Sequence changes in a minibinder against a Tsukamurella nucleotidyltransferase domain protein

The starting design was an 88-residue, three-helix minibinder set against a nucleotidyltransferase domain-containing protein from Tsukamurella. Its first two helices lay along a helix near the C-terminus of the target sequence, and the loop between them followed the target's tail. Its third helix reached across to a patch nearer the target's N-terminus. Every structure and every effect on binding described here was predicted by computation, not measured.

Target sequence: MAPGEIIEAIRSAVNQIDGVDAAYIFGSWAARYSGIDGPPPSDIDVLLIGTVERRAASAVSAELTRRLGQDVNTYRVSTQMWESNLPDAFTEDVRAHPLILLLNDFEVAYRDSEVRRIVDESRASSMRIAWKPGPPN

Starting binder sequence: MSLEDEVREEIEAVEERLDRLFEHPERLKSREALISAIREMIHIHRQLIRAYASLLRPGMTEEQREYIRRAKRKLREYERRFEELLEE

Predicted structure:
Amino acid sequence: MAPGEIIEAIRSAVNQIDGVDAAYIFGSWAARYSGIDGPPPSDIDVLLIGTVERRAASAVSAELTRRLGQDVNTYRVSTQMWESNLPDAFTEDVRAHPLILLLNDFEVAYRDSEVRRIVDESRASSMRIAWKPGPPN
Amino acid sequence: MSLEDEVREEIEAVEERLDRLFEHPERLKSREALISAIREMIHIHRQLIRAYASLLRPGMTEEQREYIRRAKRKLREYERRFEELLEE
């Protein structure tokens, strides 16, 4: 399976997990993908940032391992720890090495005028809904 | 009213519209009209959630993060229900 297909499979599965604020591939797999020399990776390490339940993370890990034929390990970190000025040693180490973005599509930066335009579009679109004429009853 | 408050109110208005569209499909002129409306409202729901998150950074509170997580859960549910509708 090509690396891009692996990334997309993981991204798709992660997108279905409740409580994920952001997600990355990290570790040796991400390092090799980024062009840093080393041994071939034996597994794929996936960071889940947010309020992810342990059983949900375990279920996705098991499903991806079966589908990809390669061990997929999930790691859970709170958003508060990830954004901390004083992160724990694990978070500090992960942040210091290559990351592959899986999910963070809700952290797009918008100017206020762009936000205003989105609100205006929502209101205009509501007015275009093709309801049946007349009152019910 | 702040722009932040307007966006939050609009997210909730879109959720109400989506709930109505799924619960009362007979109120639309046609199946084509229903599908078009749901597709458009889901797209707008996603864009509003992104906009809300953008306005709240940096320094988003845990209450605000939980609100966004709740909205994302609804988005995933609407997307799933829409896929089921398309397969009918």

Each candidate was made from the best design so far, called the parent, and compared with it. Changes always refer to binder positions.

The first candidate combined I44K, L48M, S54Y and R57V. Binder Ile44 had rested on target Ser122 and Leu48 on target Ile118 and Val119, while Ser54 and Arg57 hydrogen-bonded to the target backbone between Phe106 and Tyr110. Predicted binding was far weaker. The candidate could not be placed reliably on the target, so no particular contact can be blamed.

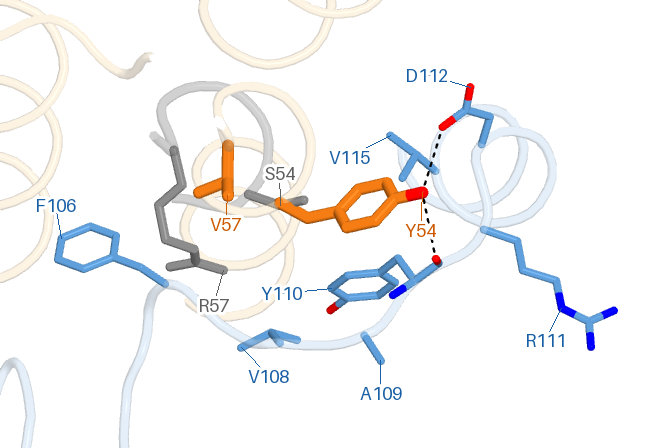
S54Y and R57V, with old side chains in gray, new ones in orange and target residues, including Phe106, Val108 and Tyr110, in blue. In every panel, a dashed line is a polar contact in that particular model; some don't hold up in repeat predictions, and the text doesn't count them.

Next came L3A, L28I, L55F and R73N. Binder Leu3 and Leu55 had shared target Val115, Leu28 lay against target Ala130 and Trp131, and Arg73 formed a salt bridge with target Asp18. The calculation disfavored this set. Ile28 and Phe55 kept their partners, but Ala3 made no lasting contact, and both position 73 and binder Arg76 lost their bridges to target Asp18. The shorter side chains at 3 and 73 are plausible causes.

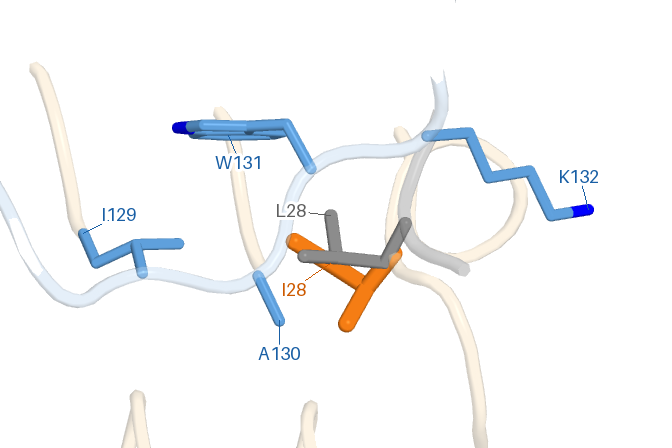
L28I beside target Ala130 and Trp131.

K29I altered a binder lysine that touched target Ala130 and Trp131 and shared a main-chain hydrogen bond with the alanine. Predicted affinity was essentially unchanged, and the parent stayed. Ile29 preserved that bond and touched target Ala130 and Lys132, suggesting that the backbone mattered more here than the charge.

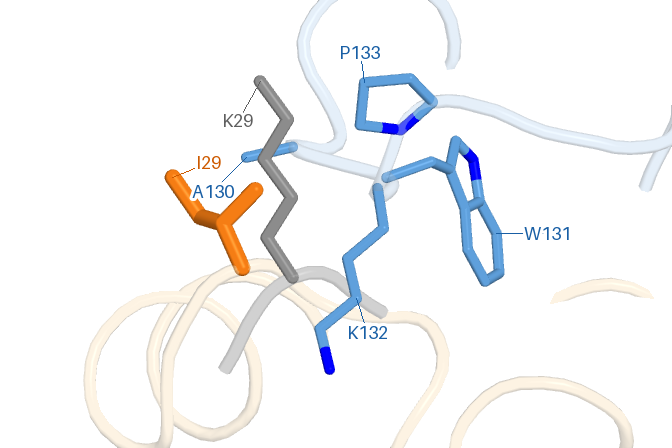
K29I near target Ala130, Trp131 and Lys132.

R27E, H45L, R50Q and G59N were tried together. Binder Arg27 had contacted target Trp131 and Lys132, and Arg50 formed a salt bridge with target Asp105; His45 and Gly59 had no consistent target partner. By the score, the candidate was level with the parent and was not adopted. Glu27 kept the arginine's contacts, while Gln50 gave up the bridge but hydrogen-bonded to target Tyr110, perhaps an even trade.

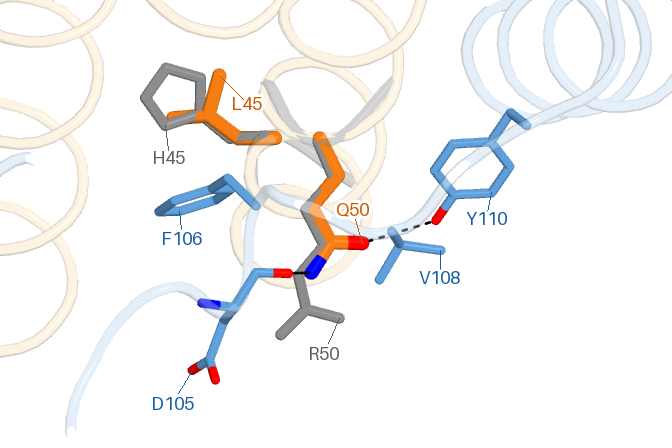
R50Q and H45L with target Asp105, Phe106 and Tyr110.

R69H replaced a third-helix arginine that had paired with target Asp21 and hydrogen-bonded to target Thr51. Predicted binding was stronger, and this candidate became the parent. His69 lay against target Gly19 and hydrogen-bonded to Asp21, while binder Ala53 and Met60 gained contact with target Phe106. The compact ring may have let this side of the binder settle closer. In the new model, binder Arg57, Arg65 and Lys72 formed salt bridges with target Glu83, Asp21 and Asp105, respectively.

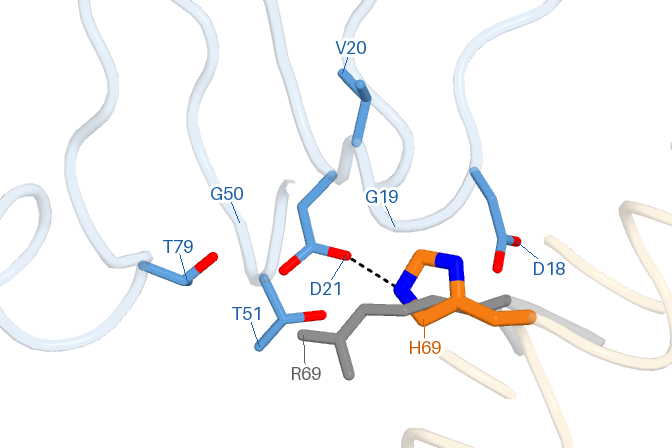
R69H among target Gly19, Asp21 and Thr51.

The next candidate carried E6D, E40K, R57K and R65K. Binder Glu6 had paired with target Arg116 and Arg123, Glu40 with target Arg128, and the two arginines with target Glu83 and Asp21. The set was predicted to destabilize the complex greatly. Asp6 kept its bridges, and Lys40 and Lys57 found target Glu121 and Glu107. However, Lys65 disengaged and binder His69 lost its hold on target Gly19 and Asp21, so the new charge pairs probably could not offset a loosened third helix.

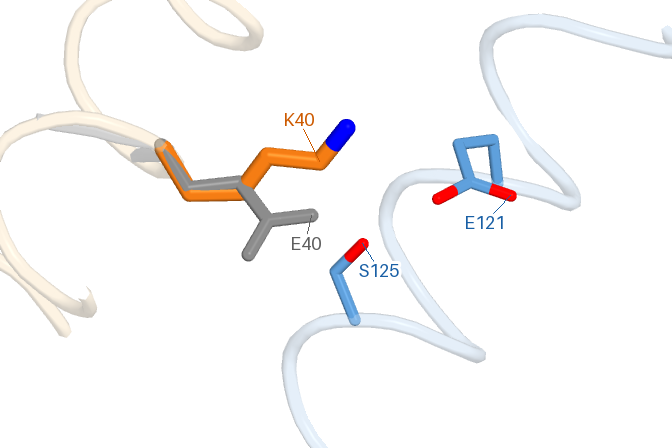
E40K near target Glu121 and Ser125, with the parent overlaid on the new pose.

R27W, L28F, S54M and R73K followed. Binder Arg27 and Leu28 had leaned on target Trp131, Ser54 bonded to the backbone of target Tyr110, and Arg73 paired with target Asp18. This candidate was far inferior by the score. No trustworthy arrangement emerged, leaving crowding by the bulkier side chains as only a guess.

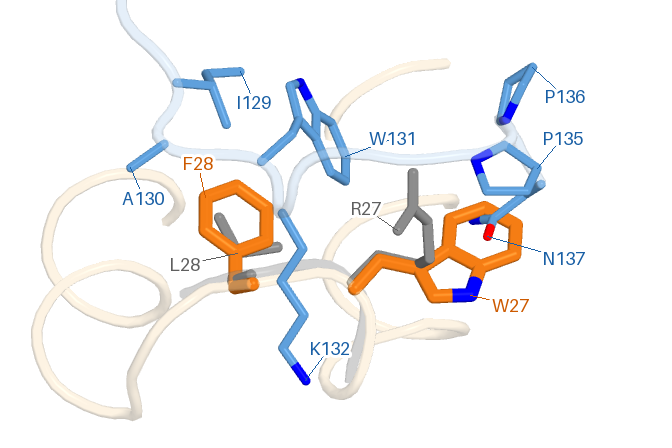
R27W and L28F placed on the parent's pose, near target Ala130, Trp131 and Pro135.

Another candidate joined E10G, V14L, R57Y and K72H. Binder Glu10 had engaged target Ser122 and Arg123, Val14 grazed that serine, and Arg57 and Lys72 paired with target Glu83 and Asp105. Predicted affinity was much lower. Gly10 and Leu14 hardly reached the target, while Tyr57 and His72 made hydrogen bonds in place of salt bridges. Losing charge pairing at several sites is a likely explanation, and glycine may also have loosened the first helix.

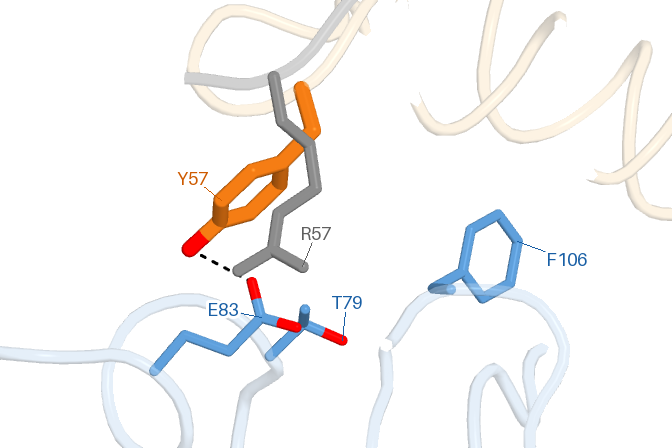
R57Y with target Thr79, Glu83 and Phe106.

A37E, E40M, S54Y and R76N came as a group. Binder Ala37 had touched target Ile129 and Ser54 target Tyr110, while Glu40 and Arg76 paired with target Arg128 and Asp18. The calculation strongly disfavored the result. Tyr54 kept the hydrogen bond to target Tyr110, but both salt bridges vanished, as did the main-chain bond from binder Lys29 to target Ala130. The larger, charged Glu37 may have disturbed the tail, though its effect was not isolated.

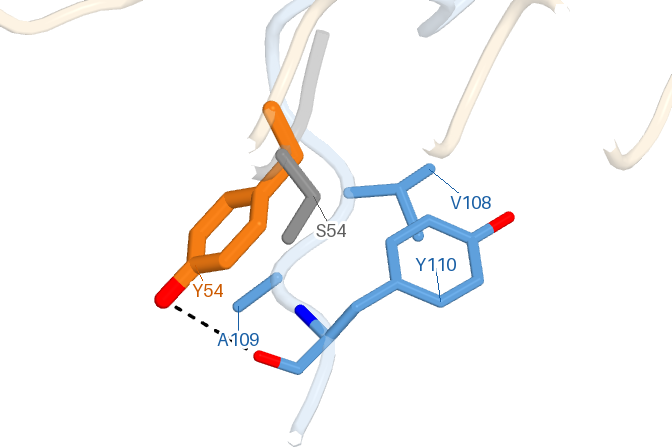
S54Y beside target Val108, Ala109 and Tyr110.

The changes R17Y, L48F, R57F and K72I were then combined. Binder Arg17 had hydrogen-bonded to target Ser122 and Ser126, Leu48 sat on target Ile118 and Val119, and Arg57 and Lys72 paired with target Glu83 and Asp105. Binding was predicted to be far weaker. The model found no dependable placement, so contacts cannot explain the drop.

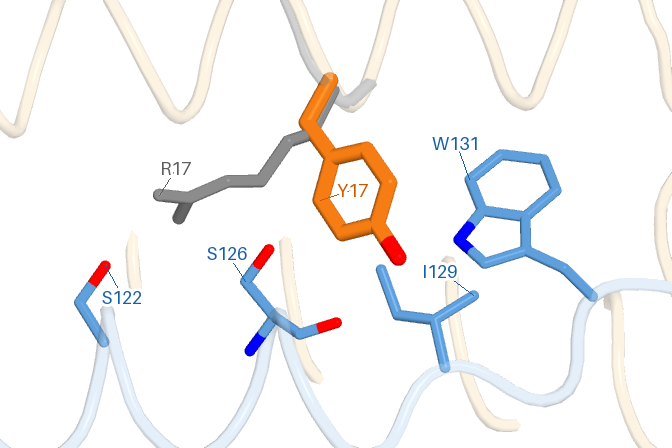
R17Y placed on the parent's pose, near target Ser122, Ser126 and Trp131.

R27E, K29A, Q47L and R50K made up the next candidate. Binder Arg27 and Lys29 had run along the target's tail around Trp131, Gln47 skimmed target Tyr110 and Ile118, and Arg50 rested on that tyrosine. Predicted affinity was higher, and all four changes joined R69H in the new parent. Glu27 and Ala29 kept the main-chain bonds to target Lys132 and Ala130, while Leu47 and Lys50 made only glancing contact. Binder Arg65 gained a hydrogen bond to target Thr51, but Glu40 lost its bridge to target Arg128. These contacts do not clearly account for the gain.

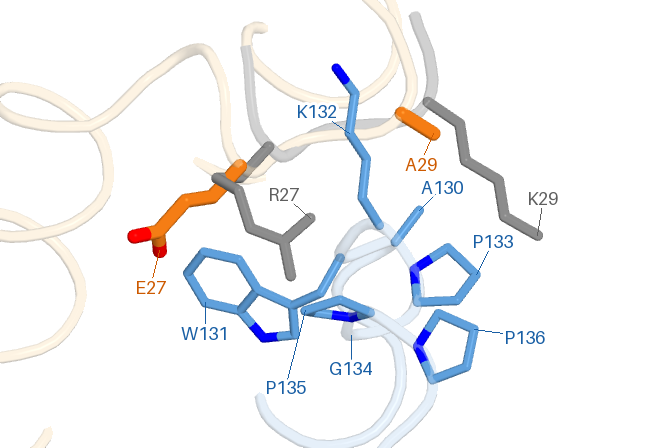
R27E and K29A along target Ala130, Trp131 and Lys132.

L3V, V14I, L21E and L55F were applied to this parent. Binder Leu3 and Leu55 had met target Val115, Val14 brushed target Ser122, and Leu21 lay on target Trp131. A large destabilization of the complex was predicted. The binder shifted: Ile14 now pressed on target Ser122 and Arg123, Val3 lost contact, and binder Glu6 and Glu10 let go of target Arg123 and Ser122, respectively. Glu21 and Phe55 kept their neighbors. A displaced first helix seems the likely cost.

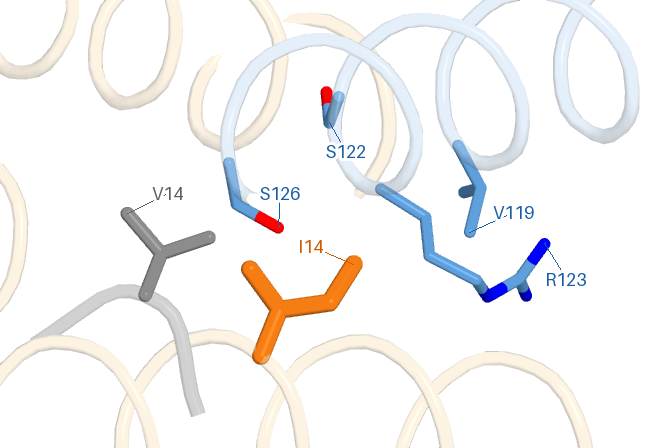
V14I near target Ser122 and Arg123, with the parent overlaid on the new pose.

M41I changed a second-helix methionine that had spanned target Ser125 and Ile129. The calculation had no real preference, so the parent was retained. Ile41 reached only the isoleucine, and binder Glu40 traded its hydrogen bond to target Ser125 for a bridge to target Arg128. These differences may have canceled out.

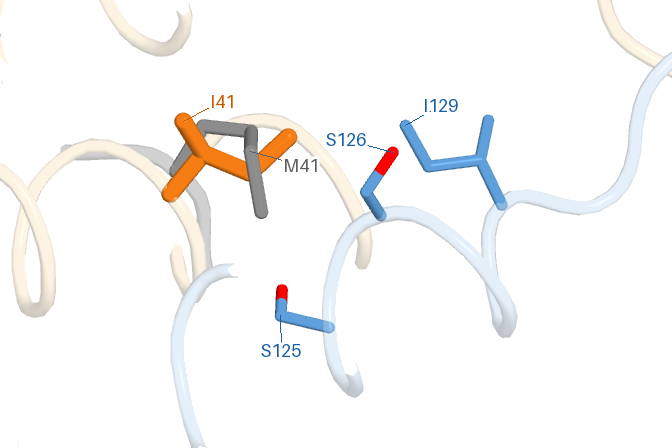
M41I beside target Ser125, Ser126 and Ile129.

Then came L3N, E26T, A51V and K72R. Binder Leu3 had covered target Asp112, Val115 and Arg116, Ala51 touched the same valine, Glu26 bonded through its backbone to target Lys132, and Lys72 engaged target Val20 and Asp105. The candidate was inferior by the score. Thr26 and Arg72 preserved their interactions, Asn3 hydrogen-bonded to target Asp112, and Val51 extended to target Tyr110 and Ile118. Binder Leu48 lost contact with that isoleucine, so crowding at 51 or reduced nonpolar cover at 3 could be responsible.

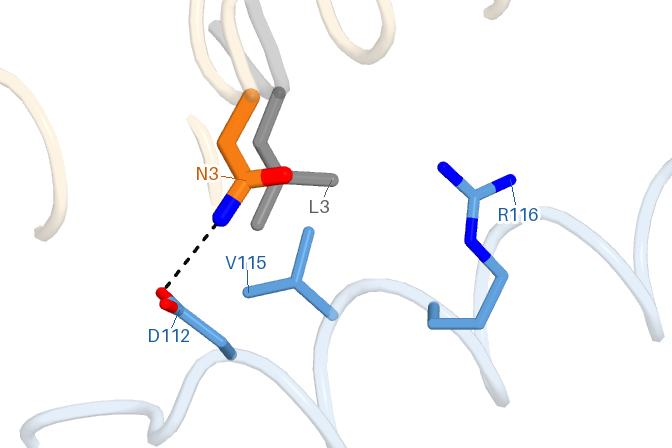
L3N with target Asp112, Val115 and Arg116.

A further candidate held E10Q, R17H, A29K and R57D. Binder Glu10 had paired with target Arg123, Arg17 bonded to target Ser126, Ala29 to the backbone of target Ala130, and Arg57 engaged target Glu83 and Phe106. Predicted binding weakened. Gln10, His17 and Lys29 retained the hydrogen bonds at their positions, but both salt bridges went, and Asp57 left the interface. Binder Ala53 and Met60 also came off target Phe106, possibly because an aspartate was repelled by this acidic region.

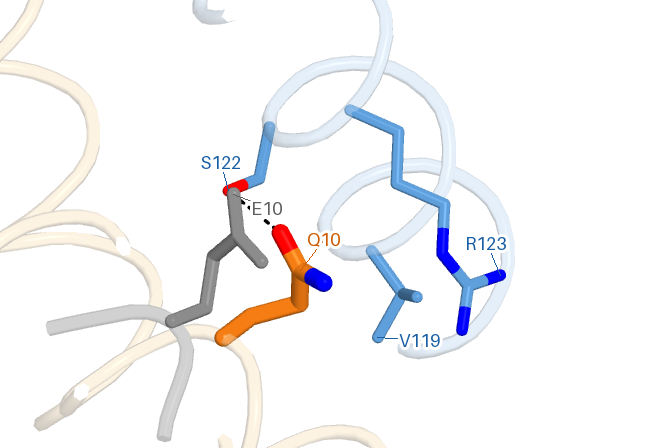
E10Q near target Val119, Ser122 and Arg123.

E6Y, E27S, A29K and R73T were made together. Binder Glu6 had bridged target Arg116 and Arg123, Glu27 and Ala29 held the backbone of the target's tail, and Arg73 paired with target Asp18. Predicted affinity fell sharply. Tyr6 contacted target Val119 and Arg123 but offered no negative charge, Ser27 kept its contacts, Lys29 lost the main-chain bond, and Thr73 disengaged. The missing salt bridges probably contributed, along with lost packing around target Phe106.

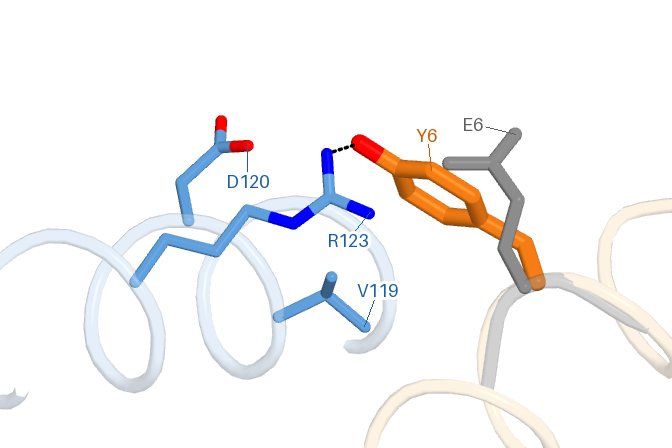
E6Y near target Val119 and Arg123, with the parent overlaid on the new pose.

Another set comprised L48I, A53S, R65M and K72M. Binder Leu48 had rested on target Ile118 and Val119 and Ala53 on target Phe106, while Arg65 and Lys72 paired with target Asp21 and Asp105. It was heavily disfavored by the calculation. The binder moved, leaving Ile48 and Ser53 in marginal contact and Met65 and Met72 against target Leu99 and Phe106. These nonpolar contacts apparently could not replace the original packing and charge pairs.

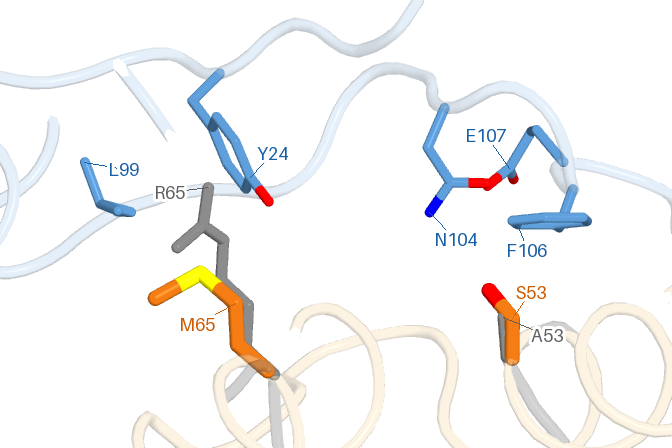
R65M and A53S near target Leu99, Asn104 and Phe106, with the parent overlaid on the new pose.

The best design overall carried R27E, K29A, Q47L, R50K and R69H. Its predicted binding was far stronger than that of the starting design, and its interface was modelled with confidence.

Final binder sequence: MSLEDEVREEIEAVEERLDRLFEHPEELASREALISAIREMIHIHRLLIKAYASLLRPGMTEEQREYIHRAKRKLREYERRFEELLEE

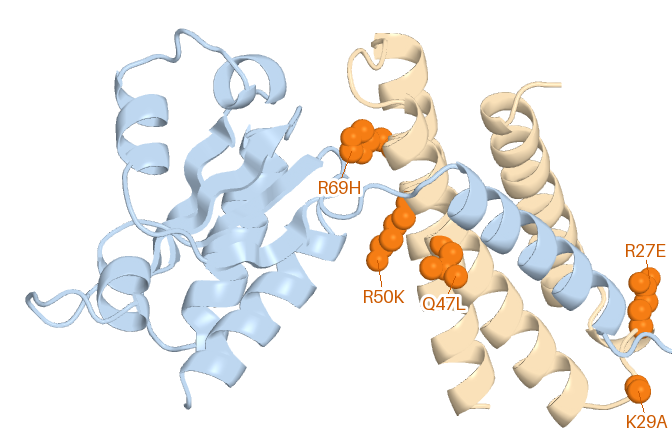
The final complex, with the target in pale blue, the binder in pale orange and side chains that differ from the start as orange spheres.

Against this target, the predictions favor a binder that matches two oppositely charged surfaces. Acidic residues at binder positions 6 and 10 face target Arg116 and Arg123, while basic residues at 57, 65, 72, 73 and 76 meet target Glu83, Asp21, Asp105 and Asp18. Position 69 is an exception, where histidine was favored over arginine, the only predicted gain traced to a single change. Between these surfaces, the models favor leucines at 3, 48 and 55 and a small alanine at 51 over target Val115, Ile118 and Val119, with binder Ala53 and Met60 against target Phe106 and Ser54 beside target Tyr110.

The binder loop at 26 to 29 should keep its backbone hydrogen bonds to the target's tail, with Leu21 and Leu28 against target Trp131. Side chains at 27, 29, 41 and 50 appear more adaptable. The calculations disfavored sets that removed charge pairs, shortened Leu3, replaced Leu48 or enlarged Ser54, although those changes always came with others and their individual costs remain uncertain.